Reshaping a nanobody against a SCO family protein

The starting design is a 121-residue nanobody modelled against a SCO family protein from Planococcaceae. All structures and changes in binding described here are computer predictions, with no laboratory measurement behind them.

Target sequence: MNRRMMYLLLSSILITGWLIWPGDQSLPVLKTTQPFEMKSVLQEGHYSSHNGKIKIVAFFYTACPDICPFTMSDLSDVQTAVKENPRLKEKVELVSITLDPEEDTAERITQYAEAFQADPWIWHWLKGTAEETDAVTKDYQMQSVKLDDQTIAHSTTLYMVDQQHQIRGMYPMATQSASVNKKQLLEDIQSLLDGS

Starting nanobody: QVQLVESGGGLVQAGDSLRLSCAASGLISGIKNMGWFRQAPGREREFVASIWNNGGTYYGTDSVKGRFAISRDNAKNTMYLQMNSLKPEDTAVYYCAAVVRLDDLETEYYWGQGTQVTVSS

In silico complex, binder last:
């Protein structure tokens, strides 16, 4: 093997290695969750999470004193962006799950969802049994017990869940001074779609 | 820039009614919804009621829903909170808030300075 052929082989190996080397990109898998089914409030019948869609999952309760209305207002903007983007509207959904199914009647949830202009085809509002709710909230808890007030903080976190039920992102809900980072949510959705 | 100015607070007795007003001015075309929050001494600020541009309303608890009514006069750019059957536990500073869309994906929150409601037993 002459010296020029060796340099060409070595440079080809280096270029190939650089091209296939994993770089900064795709969202990490934070946790794998289980598929679930729950009663949908805005539509008759049951919601199944095993539906091939990317999900933005929010836990709520209608008596939320502070940040839930702001978060839901921001999620209404995300819903609009999903509906208006042909790439997203068949592949992405929003899912809101009450943490308090005994106190949150279907009527209260319906009024709450309507205040935020929820489109039931894109934004599912779920009321499980106590057992179903406990199972999903336990499955979505990434933090341990030193988060006793952080169990409440799970109600202040948005989850991005891919088509394989993997949590790929966690995002703060709104505060009195800061909105949901809707741009980041939509960019991360695009990343998941590009990687699928 | 949106400015919110509350008015209509005061001292009343249990069972009385009050109507709070929130006048919005400035770049108000971006307002998506408006709402009322309240903060009692030593407590965290809590949601009371909201109203969307399409007239949709939401109330924080059943007790508030049965006694309070939120409304909006678009011609005056003013939101109202009619508070009936007032109770001592309704004593708080009441804040007007607006959710303002700056563009398709950016939102800012604006707050008034608050108006005191005191309900004596």

Residues are numbered sequentially along each chain, without an antibody numbering scheme. The nanobody uses its three CDR loops and part of its framework. Framework residues F37 and W111 join V99 and Y109 of CDR3 around the target's F70. K32 in CDR1 and R101 in CDR3 form salt bridges with the target's D77. CDR2 lies against the target's A115 and its neighbours, while CDR3 reaches across to the target's S179, K182 and L186.

Each step tests one or two substitutions against the parent sequence, meaning the best design so far.

What does T107S do in CDR3? The binder's T107 rests against the target's S179, hydrogen bonds to it through the backbone, and also bonds to the target's K182.

Result: Predicted binding is reduced, and the parent stays. The variant has no reliable placement on the target. Serine keeps the hydroxyl but lacks threonine's methyl group, which may help with packing or with orienting that hydroxyl.

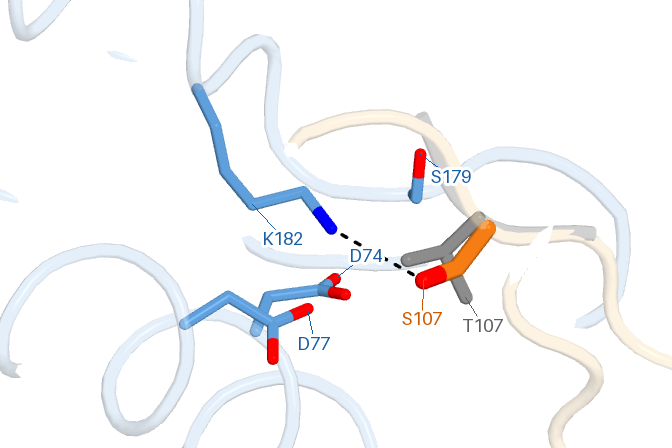
T107S beside the target's D74, D77, S179 and K182, with the old side chain gray, the new one orange and target residues blue. Dashes in these pictures mark polar contacts in a single prediction; the text goes by what most predictions agree on, which may be fewer bonds.

How do Y58K and D104N fare together? Y58 in CDR2 lies against the target's Q111, Y112 and A115 and hydrogen bonds to the backbone of its T62. D104 in CDR3 makes no consistent contact.

Result: The pair ranks far lower and is dropped. No dependable complex emerges. A charged lysine may suit this partly hydrophobic patch poorly, though its effect cannot be separated from that of D104N.

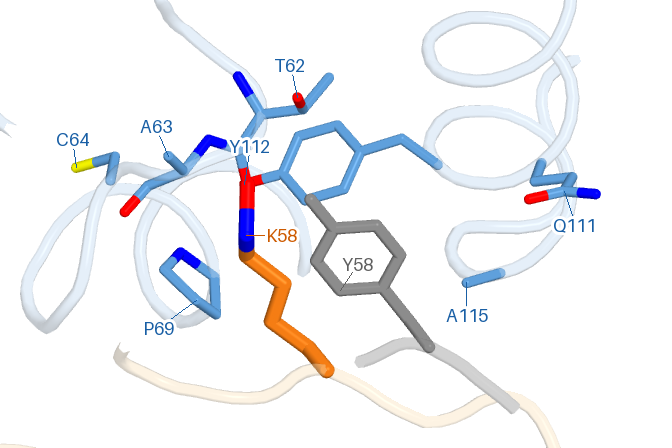
Y58K near the target's T62, Q111, Y112 and A115.

What about K32L with Y109S? Besides its salt bridge, the binder's K32 hydrogen bonds to the target's S73. Y109 nestles against the target's F70, A174, A178 and S179 and bonds to its D74.

Result: This step is predicted to be strongly deleterious, so the parent remains. The binding position becomes uncertain. A positive charge and a broad aromatic surface disappear at once, and either loss could be responsible.

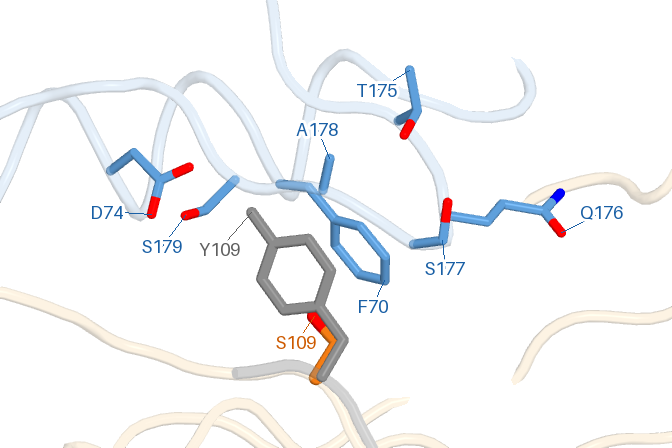
Y109S, with the variant laid onto the earlier design's pose, near the target's F70, D74, A178 and S179.

Next, what comes of T57S and Y109L? T57 in CDR2 only grazes the target's A115, while the binder's Y109 sits between the target's F70 and the loop carrying A178.

Result: The variant ranks lower and is set aside. Its placement is unreliable. Leucine is hydrophobic but offers neither a flat ring nor a hydroxyl, a plausible explanation, although T57S may contribute.

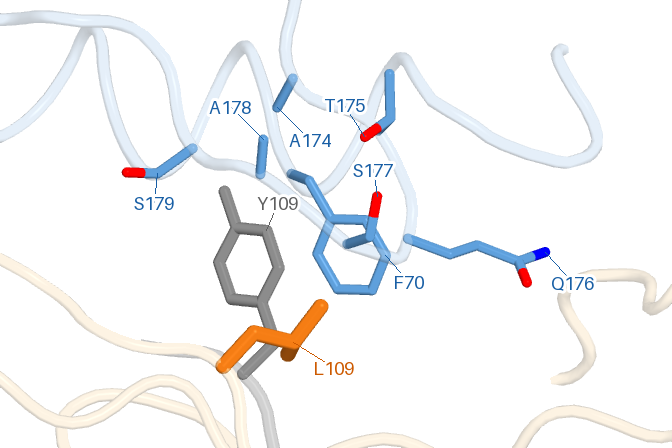
Y109L among the target's F70 and residues A174 to S179.

How does the design respond to K32T and D104H? The binder's K32 engages the target's S73 and D77, whereas D104 has no regular partner.

Result: Predicted binding is reduced, leaving the parent in place. The model does not settle on a complex. Threonine is short and neutral and cannot form the salt bridge, but the new histidine could also matter.

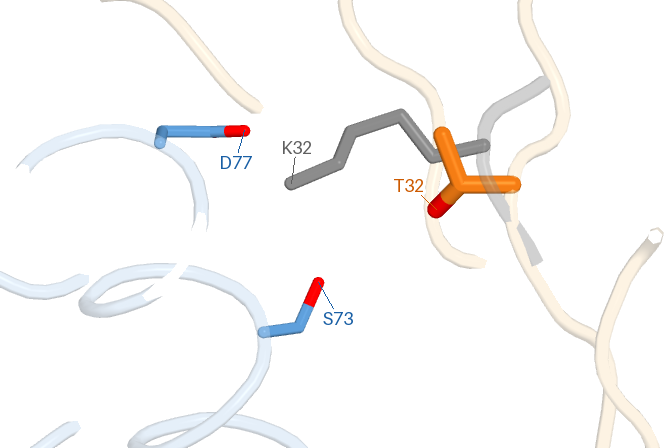
K32T beside the target's S73 and D77.

What is the effect of Y58F alone? This removes the hydroxyl from the CDR2 tyrosine that bonds to the target's T62 backbone and touches its Q111, Y112 and A115.

Result: The substitution is predicted to be deleterious and is not kept. With no trustworthy pose to inspect, the cause is unclear. The position may prefer some polar character, which need not mean that this particular hydrogen bond is required.

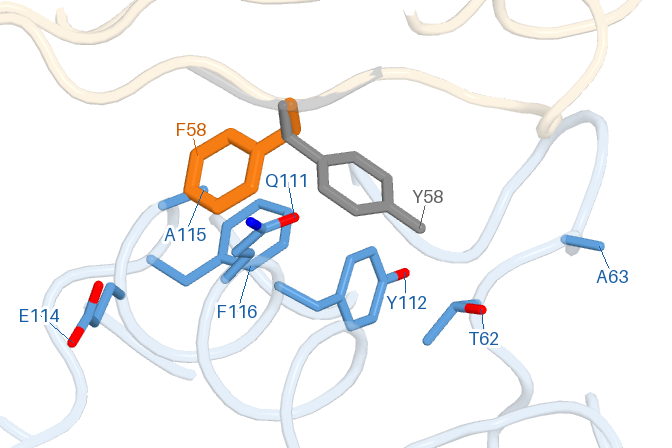
Y58F, with the variant laid onto the earlier design's pose, near the target's T62, Q111, Y112 and A115.

What happens with N33I? This CDR1 asparagine just brushes the target's S73.

Result: Predicted binding is improved, and N33I enters the parent sequence. Isoleucine makes the same faint contact, so the contacts do not explain the gain. Its branched, nonpolar side chain might help shape the loop.

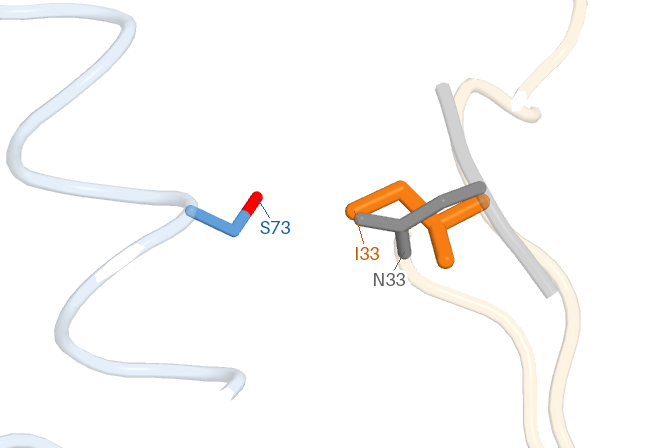
N33I next to the target's S73.

Where do Y58N and A97G take the new parent? The binder's Y58 still bonds to the target's T62 backbone and leans on its Y112 and A115. A97, at the base of CDR3, makes marginal contact with the target's F70.

Result: The pair is predicted to be roughly neutral and is not adopted. N58 retains the target's Y112 but loses the other contacts, G97 remains marginal, and the binder's E106 now meets the target's K183. In this combination, at least, both the ring at position 58 and its hydrogen bond appear dispensable.

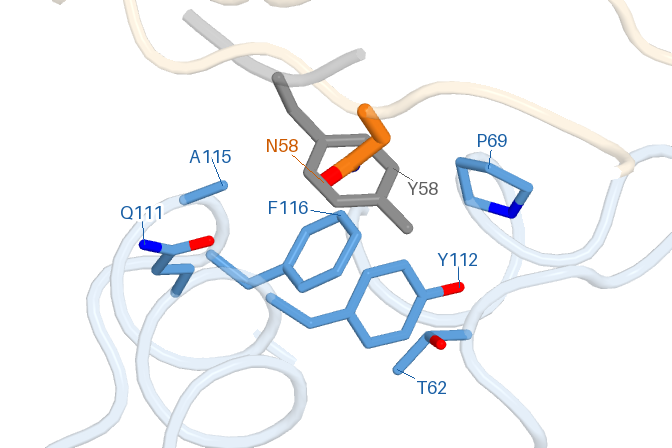
Y58N near the target's T62, Y112 and A115.

What does K32L do by itself? In this parent, the CDR1 lysine hydrogen bonds to the target's S73 and pairs with its D77.

Result: Predicted binding is greatly reduced, and the lysine stays. The variant finds no convincing position. Leucine can neither offset the aspartate's charge nor donate a side-chain hydrogen bond, suggesting that this site needs more than a hydrocarbon chain.

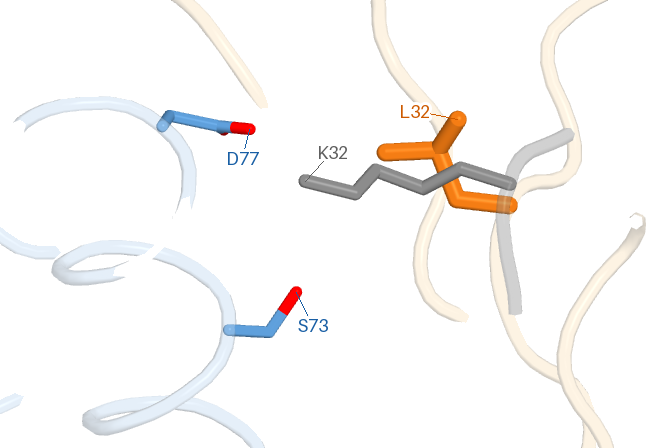
K32L beside the target's S73 and D77.

How does T107R compare with the parent? It places a long, positive side chain where the CDR3 threonine touches the target's S179 and bonds to its K182.

Result: It ranks far lower and is discarded. The complex is too uncertain to yield contacts. Arginine may crowd the site or repel the target's K182. Taken with the serine result, this suggests a close fit to threonine's size and shape.

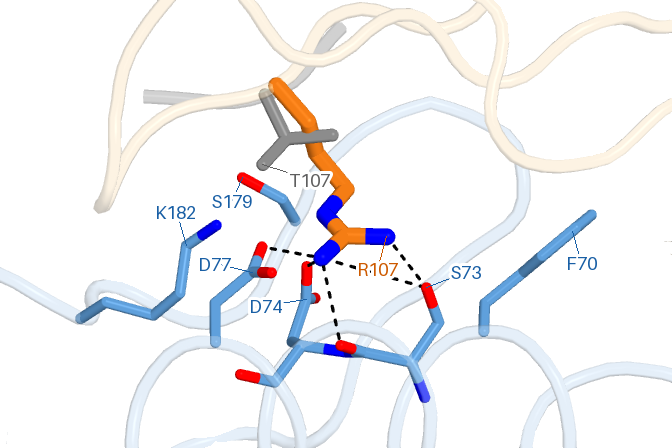
T107R near the target's D74, D77, S179 and K182.

What follows from L105K and Y109L, both in CDR3? L105 rests on the target's K182, K183 and L186. Y109 keeps its contacts with the target's F70, D74 and the loop around A178.

Result: The combination is predicted to be highly deleterious, and the parent carries on. No clear pose is found. Y109L was also part of an earlier drop, while L105K would put a positive charge beside the target's lysines. Both are plausible contributors.

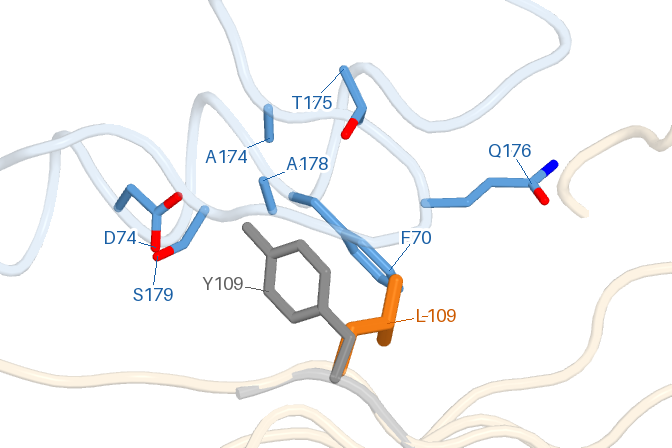
Y109L, with the variant laid onto the earlier design's pose, near the target's F70, D74, A178 and S179.

What do W52V and N54T do in CDR2? W52 spreads over the target's A115, F116 and Q117 and hydrogen bonds to the A115 backbone. N54 only skims the target's Q117.

Result: Predicted binding is greatly improved, and both substitutions join N33I in the parent sequence. V52 sits against the target's F116, while T54 takes over the backbone bond to A115 and packs against A115 and Q117.

The nanobody also shifts. Its I33 now packs against the target's F70, and its F37 and R45 engage the target's Q176, the latter through a backbone hydrogen bond. In exchange, the binder's K32, F47 and Y58 lose their respective links to the target's S73, P69 and T62. Removing the bulky tryptophan may allow a better fit while threonine preserves the polar contact, but neither substitution is tested alone.

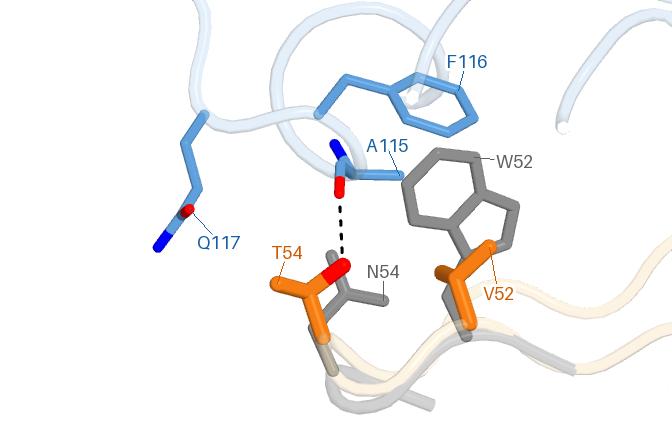
W52V and N54T, with the old binder laid onto the new pose, beside the target's A115, F116 and Q117.

In this arrangement, how do I33T and Y109N fare? The binder's I33 lies against the target's F70 and S73. Y109 contacts the target's F70 and Q176 through S179, and bonds to the backbone of T175 and A178.

Result: The variant ranks much lower, so neither substitution is retained. Its pose is uncertain. Both changes put smaller, more polar groups near the target's F70, probably thinning the hydrophobic contact there.

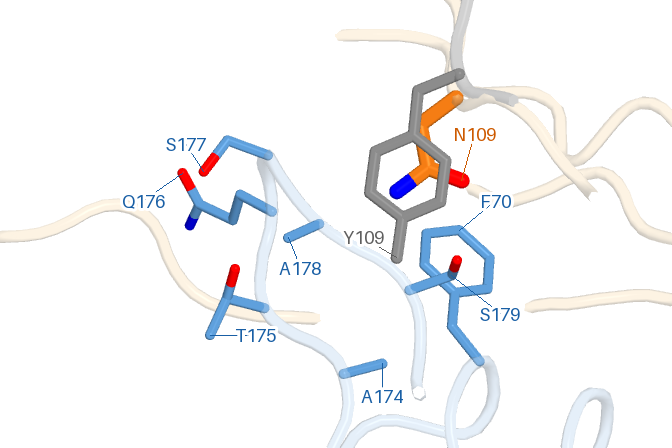
Y109N among the target's F70 and residues A174 to S179.

What about Y109D alone? It swaps in a short, acidic residue for the CDR3 tyrosine that spans the target's F70 and the T175 to S179 loop.

Result: Predicted binding is sharply reduced, and the parent is kept. No reliable complex forms in the model. As with the other replacements here, losing the ring's reach and packing is a likely cost, and a partly buried charge could add to it.

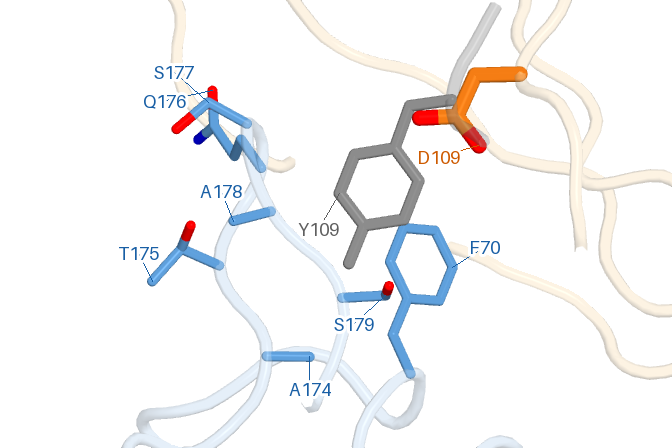
Y109D among the target's F70 and residues A174 to S179.

How does L105P affect CDR3? The leucine now touches the target's L186 and makes a backbone hydrogen bond to its K182.

Result: Proline is predicted to be strongly deleterious and is not carried forward. The bond to the target's K182 survives, but the L186 contact goes, the pose moves, and the binder's F47 no longer packs on the target's P65. Proline probably lacks the hydrophobic reach of leucine, and its rigid ring may also distort the loop.

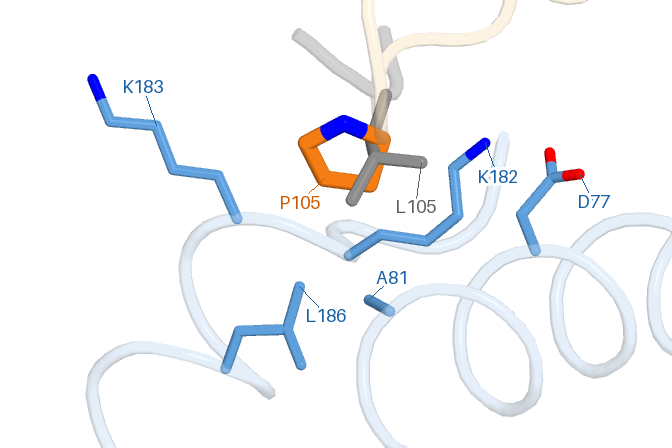
L105P near the target's K182, K183 and L186.

What does V99T change? This CDR3 valine presses against the target's F70.

Result: Predicted binding is essentially unchanged, and the parent keeps valine. T99 still touches the target's F70, although the binder's F47 loses its packing on the target's P65. Threonine has nearly the same branched shape as valine, which seems sufficient here.

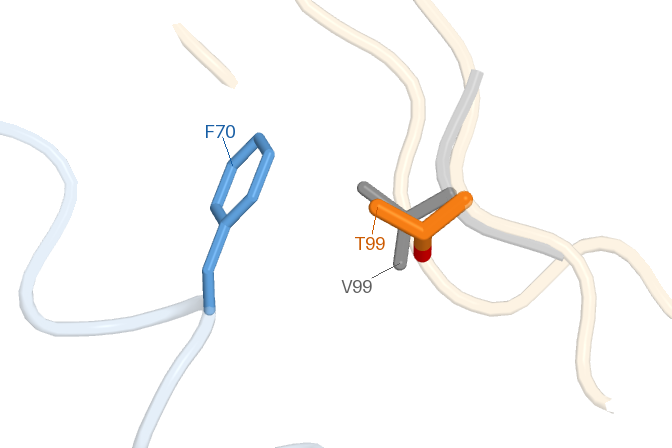
V99T against the target's F70.

What happens when V52I accompanies Y109T? V52 in CDR2 contacts the target's F116, and Y109 in CDR3 bridges the target's F70 and the T175 to S179 loop.

Result: The pair ranks lower and is left behind. I52 adds contact with the target's A115, but T109 merely grazes the target's Q176. The binder's K32 picks up the target's S73 and a salt bridge with D74, while its D62 loses a hydrogen bond to the target's Q150. The lost tyrosine contacts probably outweigh the additions, though V52I is not assessed separately.

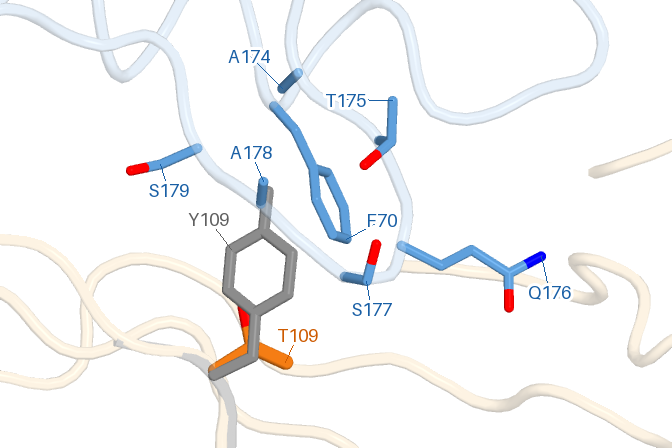
Y109T among the target's F70 and residues A174 to S179.

How do K32H and Y59D perform? K32 in CDR1 holds its salt bridge with the target's D77, and Y59 in CDR2 lightly touches the target's C64 and P65.

Result: Predicted binding is reduced, and the parent stands. H32 loses the salt bridge and only brushes the target's S73, while D59 stays as peripheral as the tyrosine was. Histidine is shorter than lysine and mostly uncharged at neutral pH, so the drop fits the other results at position 32, though Y59D may share in it.

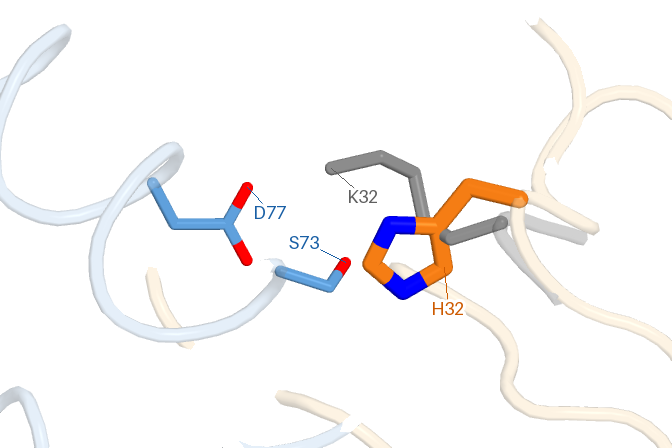
K32H beside the target's S73 and D77.

The best design overall carries N33I, W52V and N54T. It ranks far higher than the start in predicted binding, and its interface is modelled with confidence.

Final nanobody: QVQLVESGGGLVQAGDSLRLSCAASGLISGIKIMGWFRQAPGREREFVASIVNTGGTYYGTDSVKGRFAISRDNAKNTMYLQMNSLKPEDTAVYYCAAVVRLDDLETEYYWGQGTQVTVSS

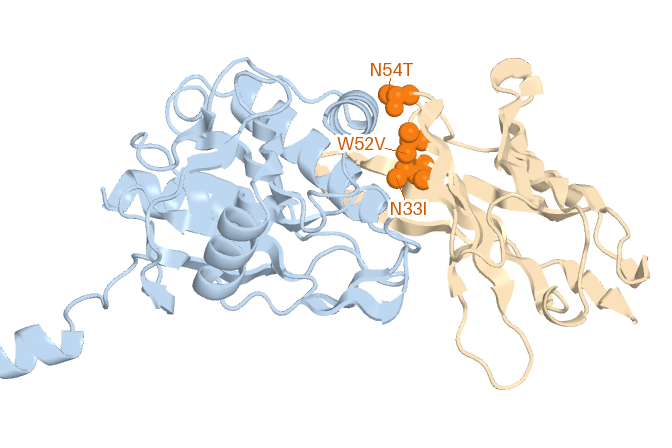
The whole final complex, with the target pale blue, the binder pale orange and the side chains that differ from the start as orange spheres.

For this target, the predictions favor a largely hydrophobic cradle around its F70, built from the binder's I33, F37, V99 and Y109. Position 99 tolerates threonine, but position 109 appears to need tyrosine's ring and reach to the target's T175 to S179 loop. Every variant with a smaller residue there ranks lower, although only aspartate is tested alone.

Around that centre, they favor lysine at binder position 32, which joins R101 in pairing with the target's D77, leucine at 105 against the target's L186, and threonine at 107 beside its D74, S179 and K182. Against the target's A115 to Q117, the compact V52 and T54 are preferred as a pair over tryptophan and asparagine. Position 58 accepts asparagine in one combination, but phenylalanine ranks lower. The predictions argue against removing the charge at 32, placing proline at 105, using serine or arginine at 107, or trading away the tyrosine at 109.